Side-chain substitutions in a nanobody against a VOC domain-containing protein

The target is a VOC domain-containing protein from Bacillota.

Target sequence: MVNGRILGIAYNVIPVKNAKKSGEWFVSHFGFNIRNDRGNYISLFRDNRPIIDLIESDNDTRAVFEVNGRSRWVVTFFTDDIESLHMRLTSEGVTTRPISNEGIYGKFFVFEDLDGNLFDVWEHKDCELIF

Starting nanobody, numbered sequentially along the chain: QVQLVESGGGMVQPGGSLRLSCAASGFTDGNTIYSWVRRAPGKGPEWVSTIPGFFSTTSYADSVKGRFTISRDNAKNTLYLQMNSLKPEDTALYYCTAHILDRDAEGSRVYDYWGQGTQVTVSS

All structures and changes in binding described here are computed predictions, not laboratory measurements.

Problem: The first round makes the substitution Arg103→Trp in the binder's CDR3 loop. Can a large aromatic side chain stand in for arginine?

Solution: The variant scores far below the starting design, which is kept. Arg103 forms a salt bridge with target Asp120, lies against Trp73 and Phe108, and hydrogen-bonds through its backbone to Arg72. Tryptophan offers no charge for the aspartate, and the binder's placement becomes uncertain.

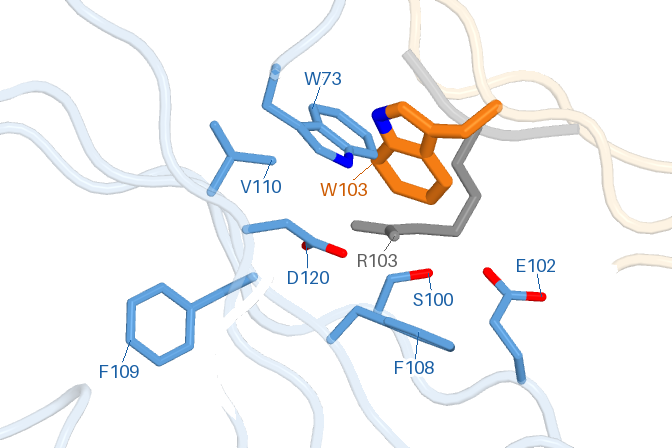
Arg103→Trp laid onto the earlier pose, with the old side chain gray, the new one orange, and target residues including Trp73, Phe108 and Asp120 blue. In every panel, a dashed line is a polar contact in that particular model; the description keeps to bonds found in a majority of the models.

Problem: What does Ser108→Arg do, further along CDR3?

Solution: It scores far below the start. The binder's serine hydrogen-bonds to target Glu102. Arginine could in principle pair with that glutamate, but no reliable complex is predicted, perhaps because the longer side chain lacks room.

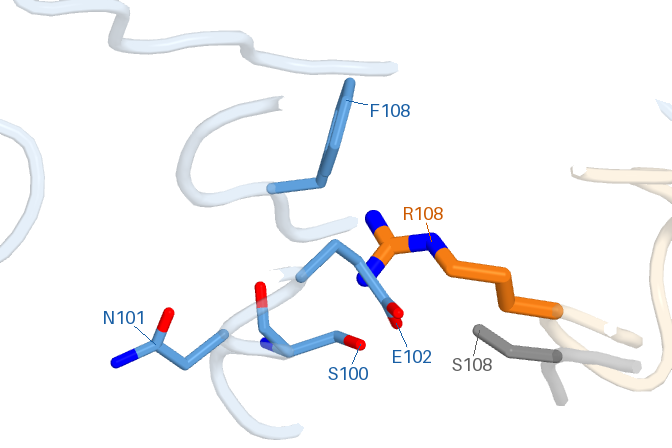
Ser108→Arg laid onto the earlier pose, near target Ser100 and Glu102.

Problem: How does Thr57→His fare in the binder's CDR2?

Solution: The design scores about level with the start, so threonine stays. Either residue only grazes target Asp126. Binder Phe54 gains contact with target Tyr105, without evident benefit.

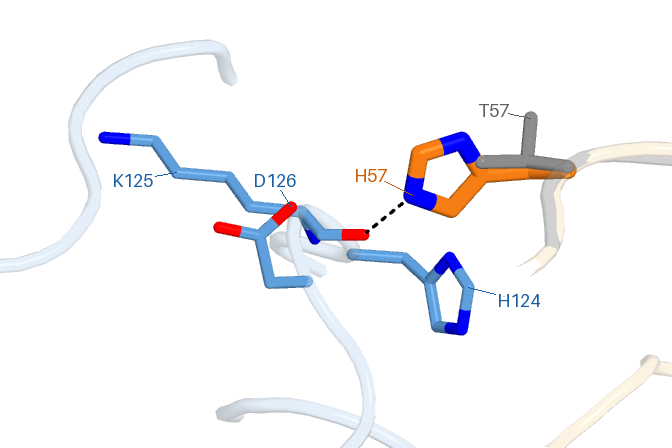
Thr57→His near target His124 and Asp126, with the old binder laid onto the new pose.

Problem: Suppose CDR3 takes Leu101→Pro. Does one nonpolar residue serve as well as another?

Solution: Proline scores far below leucine and is dropped. Binder Leu101 nestles against target Glu102, Tyr105 and Phe108. Proline reaches less far and constrains the backbone, and either effect could explain why the variant has no dependable placement.

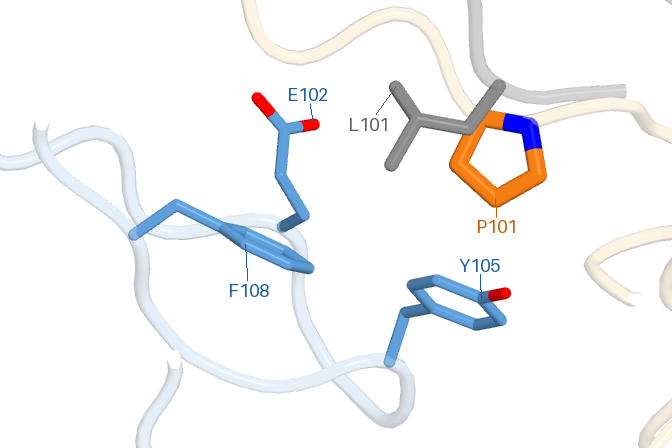
Leu101→Pro overlaid on the earlier pose, beside target Glu102, Tyr105 and Phe108.

Problem: What happens with a polar amide in CDR3, through Arg103→Asn?

Solution: The result scores far below the start, and the predicted arrangement is unreliable. Asparagine is short and neutral, so it probably cannot both span target Trp73 and Phe108 and engage Asp120 as arginine does.

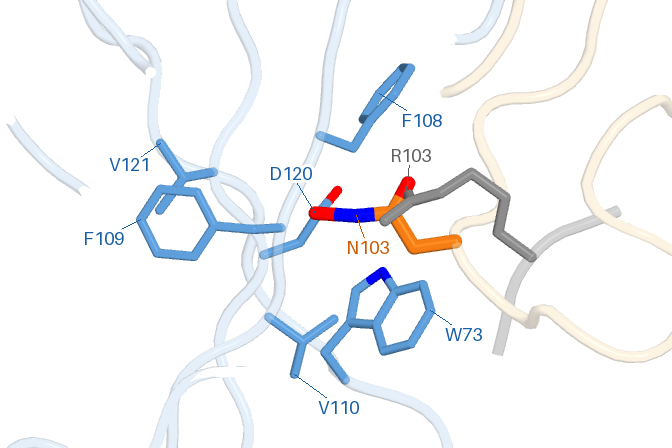
Arg103→Asn with target Trp73, Phe108 and Asp120.

Problem: Tyrosine combines a ring with a polar tip. Where does Arg103→Tyr put the binder?

Solution: It scores far below the start, with no trustworthy binding geometry. A ring might suit the target's aromatic residues, but a hydroxyl cannot reproduce the salt bridge to Asp120.

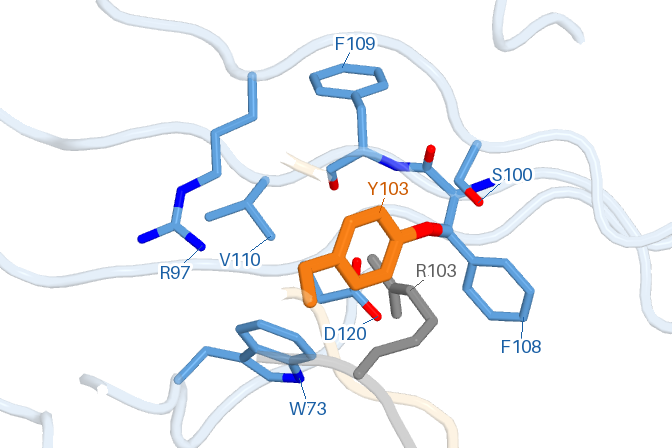
Arg103→Tyr among target Trp73, Arg97, Phe108 and Asp120.

Problem: And if Arg103→Ala trims that binder side chain to a methyl group?

Solution: Alanine also scores far below arginine and leaves the complex ill defined. Crowding alone therefore seems an unlikely explanation at this position. Large or small, each replacement removes the positive charge facing target Asp120. The start remains the best design so far.

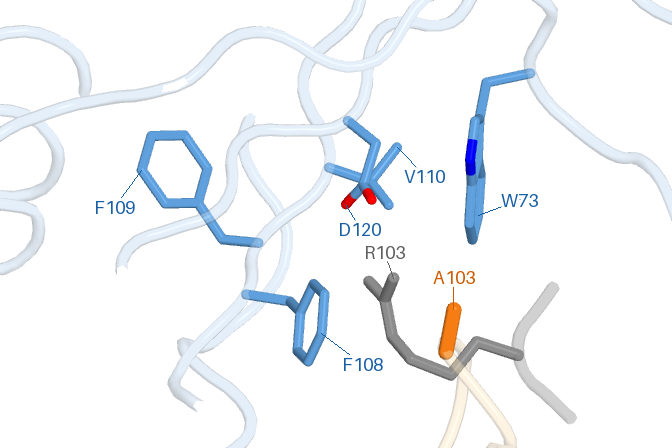
Arg103→Ala placed on the earlier pose, with target Trp73, Phe108 and Asp120.

Problem: This round combines Asp102→Thr and Gly107→Asn in CDR3. What follows?

Solution: Together they score far below the start, and neither is kept. Binder Asp102 forms a salt bridge with target Arg72, while binder Gly107 just brushes target Arg70. The variant cannot be placed reliably. Lost charge or lost glycine flexibility could be responsible, and the pair does not separate the two.

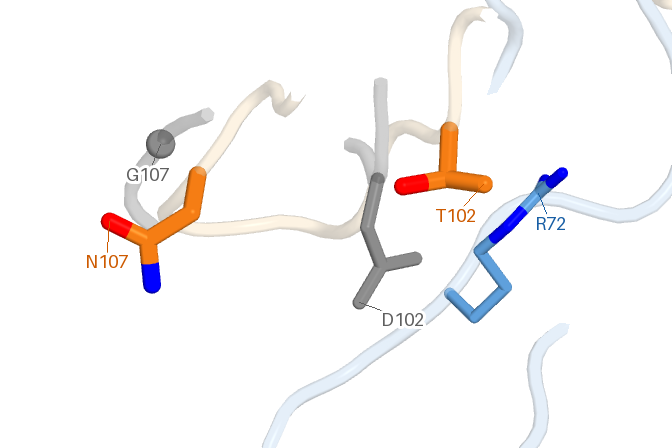
Asp102→Thr and Gly107→Asn with target Arg72.

Problem: Turning to the binder's CDR1, what is the effect of Asn31→Leu?

Solution: It scores above the start and becomes the best design so far. Asparagine hardly reaches target Tyr105, whereas leucine fits against Tyr105, Phe108 and Trp122, an aromatic patch that plausibly prefers a hydrophobic partner. Binder Phe54 and Thr57 also gain contact with target Tyr105 and Asp126, respectively.

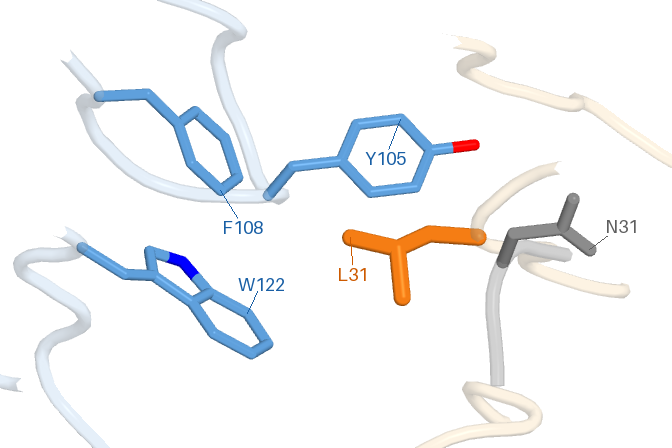
Asn31→Leu beside target Tyr105, Phe108 and Trp122.

Problem: With Leu31 in the binder, how does His99→Leu in CDR3 compare?

Solution: It scores about the same as the best design so far and is not adopted. Histidine rests against target Tyr105 and hydrogen-bonds to it through both side chain and backbone. Leucine retains only the backbone bond, suggesting that the histidine ring adds little on balance.

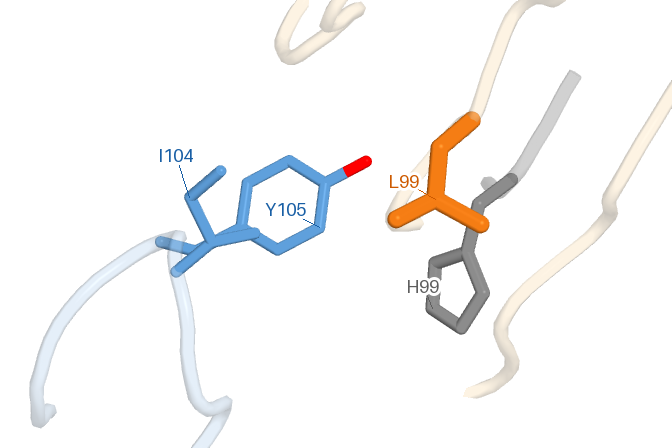
His99→Leu next to target Ile104 and Tyr105.

Problem: What comes of pairing Leu101→Ser with Arg103→Trp in CDR3?

Solution: The pair scores far below the best design so far, and its position on the target is unresolved. Serine gives up the nonpolar bulk that meets target Tyr105 and Phe108, and tryptophan gives up the charge that meets Asp120. Since Arg103→Trp alone already causes a large drop, serine's share is unknown.

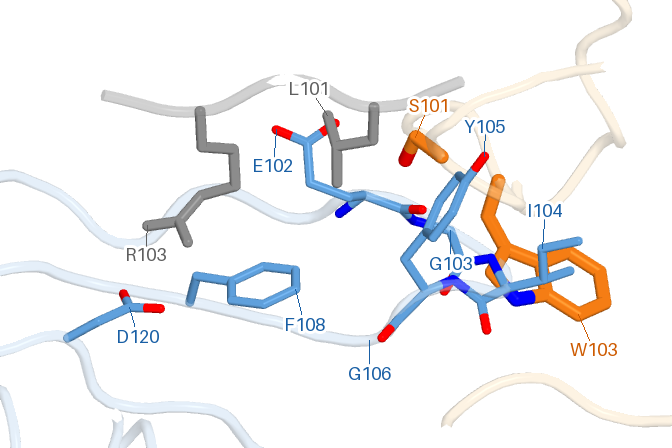
Leu101→Ser and Arg103→Trp laid onto the earlier pose, near target Tyr105, Phe108 and Asp120.

Problem: How does the binder respond to His99→Gln?

Solution: Glutamine scores above histidine and is carried forward alongside Leu31. Like leucine at position 99, it keeps only the backbone hydrogen bond to target Tyr105, so the contacts do not explain its advantage.

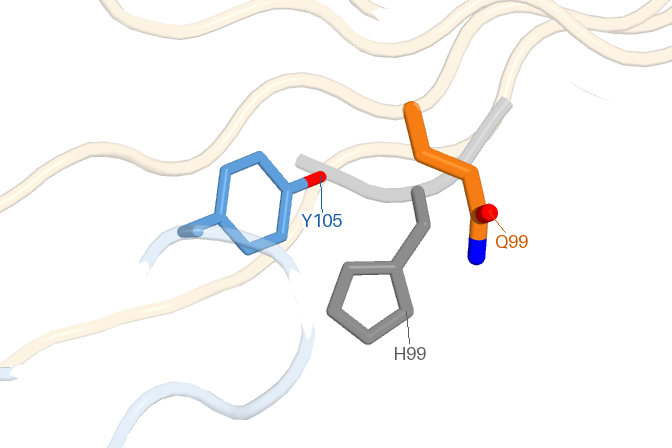
His99→Gln with target Tyr105.

Problem: Asp104→Val exchanges a CDR3 acid for a branched hydrocarbon. What should we expect?

Solution: This variant scores far below the best design so far, so aspartate stays. Valine still lies against target Arg70 and Arg72, but the salt bridge to Arg70 is gone, and binder Thr57 loses its packing against target Asp126. This basic stretch of strand appears to need an opposite charge as well as a fitting shape.

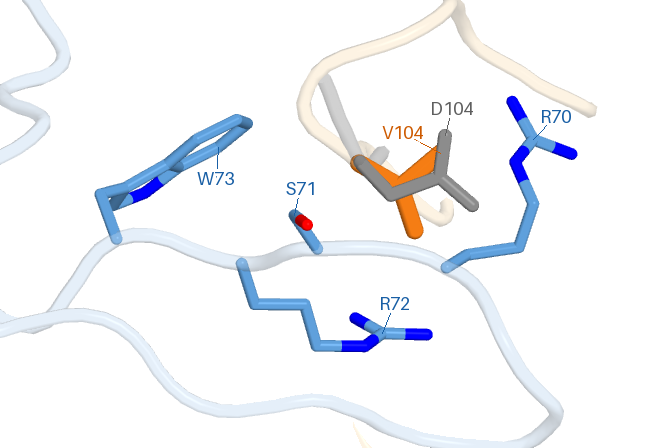
Asp104→Val alongside target Arg70, Ser71, Arg72 and Trp73.

Problem: What about the opposite kind of exchange in CDR3, Leu101→Asp?

Solution: Aspartate scores far below leucine, yields no credible bound arrangement and is discarded. It would put a negative charge near target Glu102 and the rings of Tyr105 and Phe108. As with proline, losing leucine's hydrophobic reach is a likely cost.

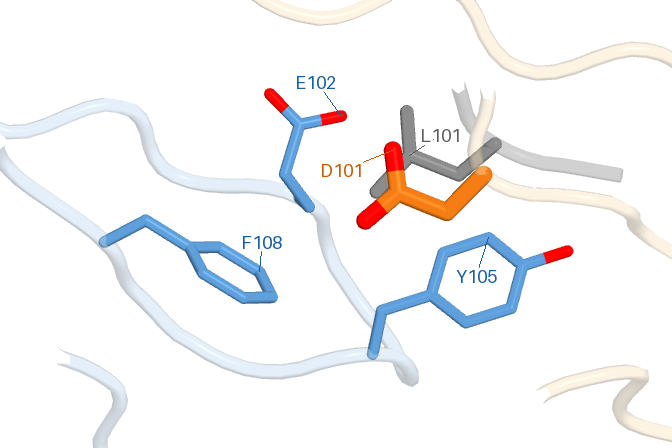
Leu101→Asp overlaid on the earlier pose, with target Glu102, Tyr105 and Phe108.

Problem: This round joins Pro52→Asn in CDR2 with Val110→Arg in CDR3. How does the combination do?

Solution: It scores above the best design so far, and both substitutions are kept. Neither original residue has a consistent contact with the target. Binder Arg110 now forms a salt bridge with target Glu102, hydrogen-bonds to that residue's backbone and leans on Tyr105, while binder Asn52 only skims target His124. Binder Phe54 also trades target Tyr105 and His124 for Phe78 and Ile130. The arginine's contacts are a tempting explanation, but removing proline may help CDR2 settle, and neither substitution is tested alone.

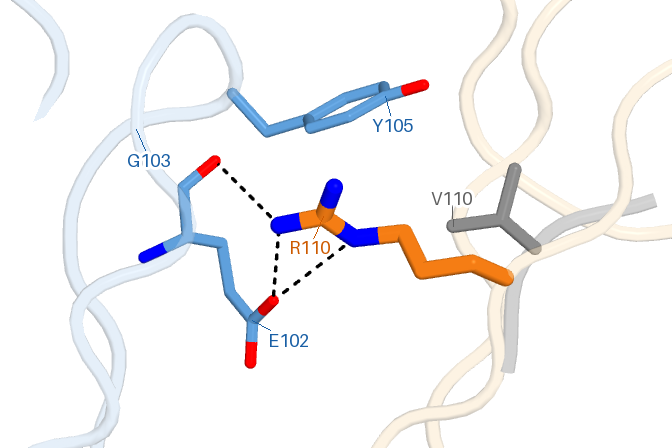
Val110→Arg near target Glu102, Gly103 and Tyr105.

Problem: What does Phe55→Gln do in the CDR2 of that design?

Solution: It scores far below the best design so far and is set aside. The phenylalanine sits among target Phe78, Trp122, His124 and the helical residues Asp126, Cys127 and Ile130. Glutamine meets only His124, to which it hydrogen-bonds. Binder Phe54 also loses target Phe78 and Ile130, and binder Thr57 loses a hydrogen bond to target Asp126, although binder Trp47 gains contact with target Phe131. The Phe55 ring probably anchors this whole part of the loop.

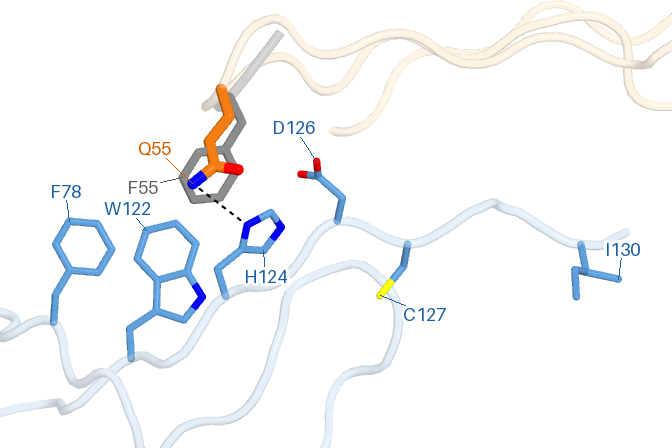
Phe55→Gln among target Phe78, Trp122, His124, Asp126, Cys127 and Ile130.

The best design overall carries Asn31→Leu, Pro52→Asn, His99→Gln and Val110→Arg. It scores far above the start, and its interface is predicted with confidence.

Its sequence is: QVQLVESGGGMVQPGGSLRLSCAASGFTDGLTIYSWVRRAPGKGPEWVSTINGFFSTTSYADSVKGRFTISRDNAKNTLYLQMNSLKPEDTALYYCTAQILDRDAEGSRRYDYWGQGTQVTVSS

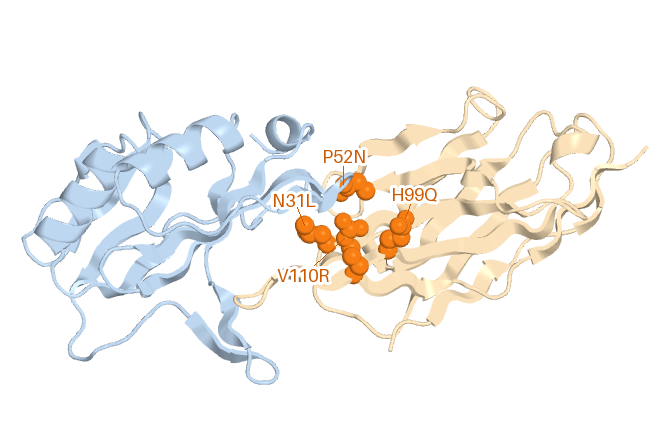
The whole final complex, with the target pale blue, the binder pale orange and the side chains that differ from the start as orange spheres.

What, then, does this target want from a binder? The predictions favor hydrophobic side chains over its aromatic surface. Binder Leu31 and Leu101 cover target Tyr105 and Phe108, and binder Phe54 and Phe55 meet target Phe78, Trp122 and Ile130.

They also favor matched charges, most clearly binder Arg103 with target Asp120 and binder Asp104 with target Arg70. Binder Asp102 and Arg110 follow the same pattern with target Arg72 and Glu102, though their evidence comes only from paired substitutions. At binder position 99, glutamine is preferred for reasons that remain unclear, while position 57 accepts threonine or histidine.

For predicted binding, the changes to avoid are neutralizing binder Arg103 or Asp104, putting proline or an acid at 101, exchanging the Phe55 ring for a polar amide, and replacing the small Ser108 with arginine.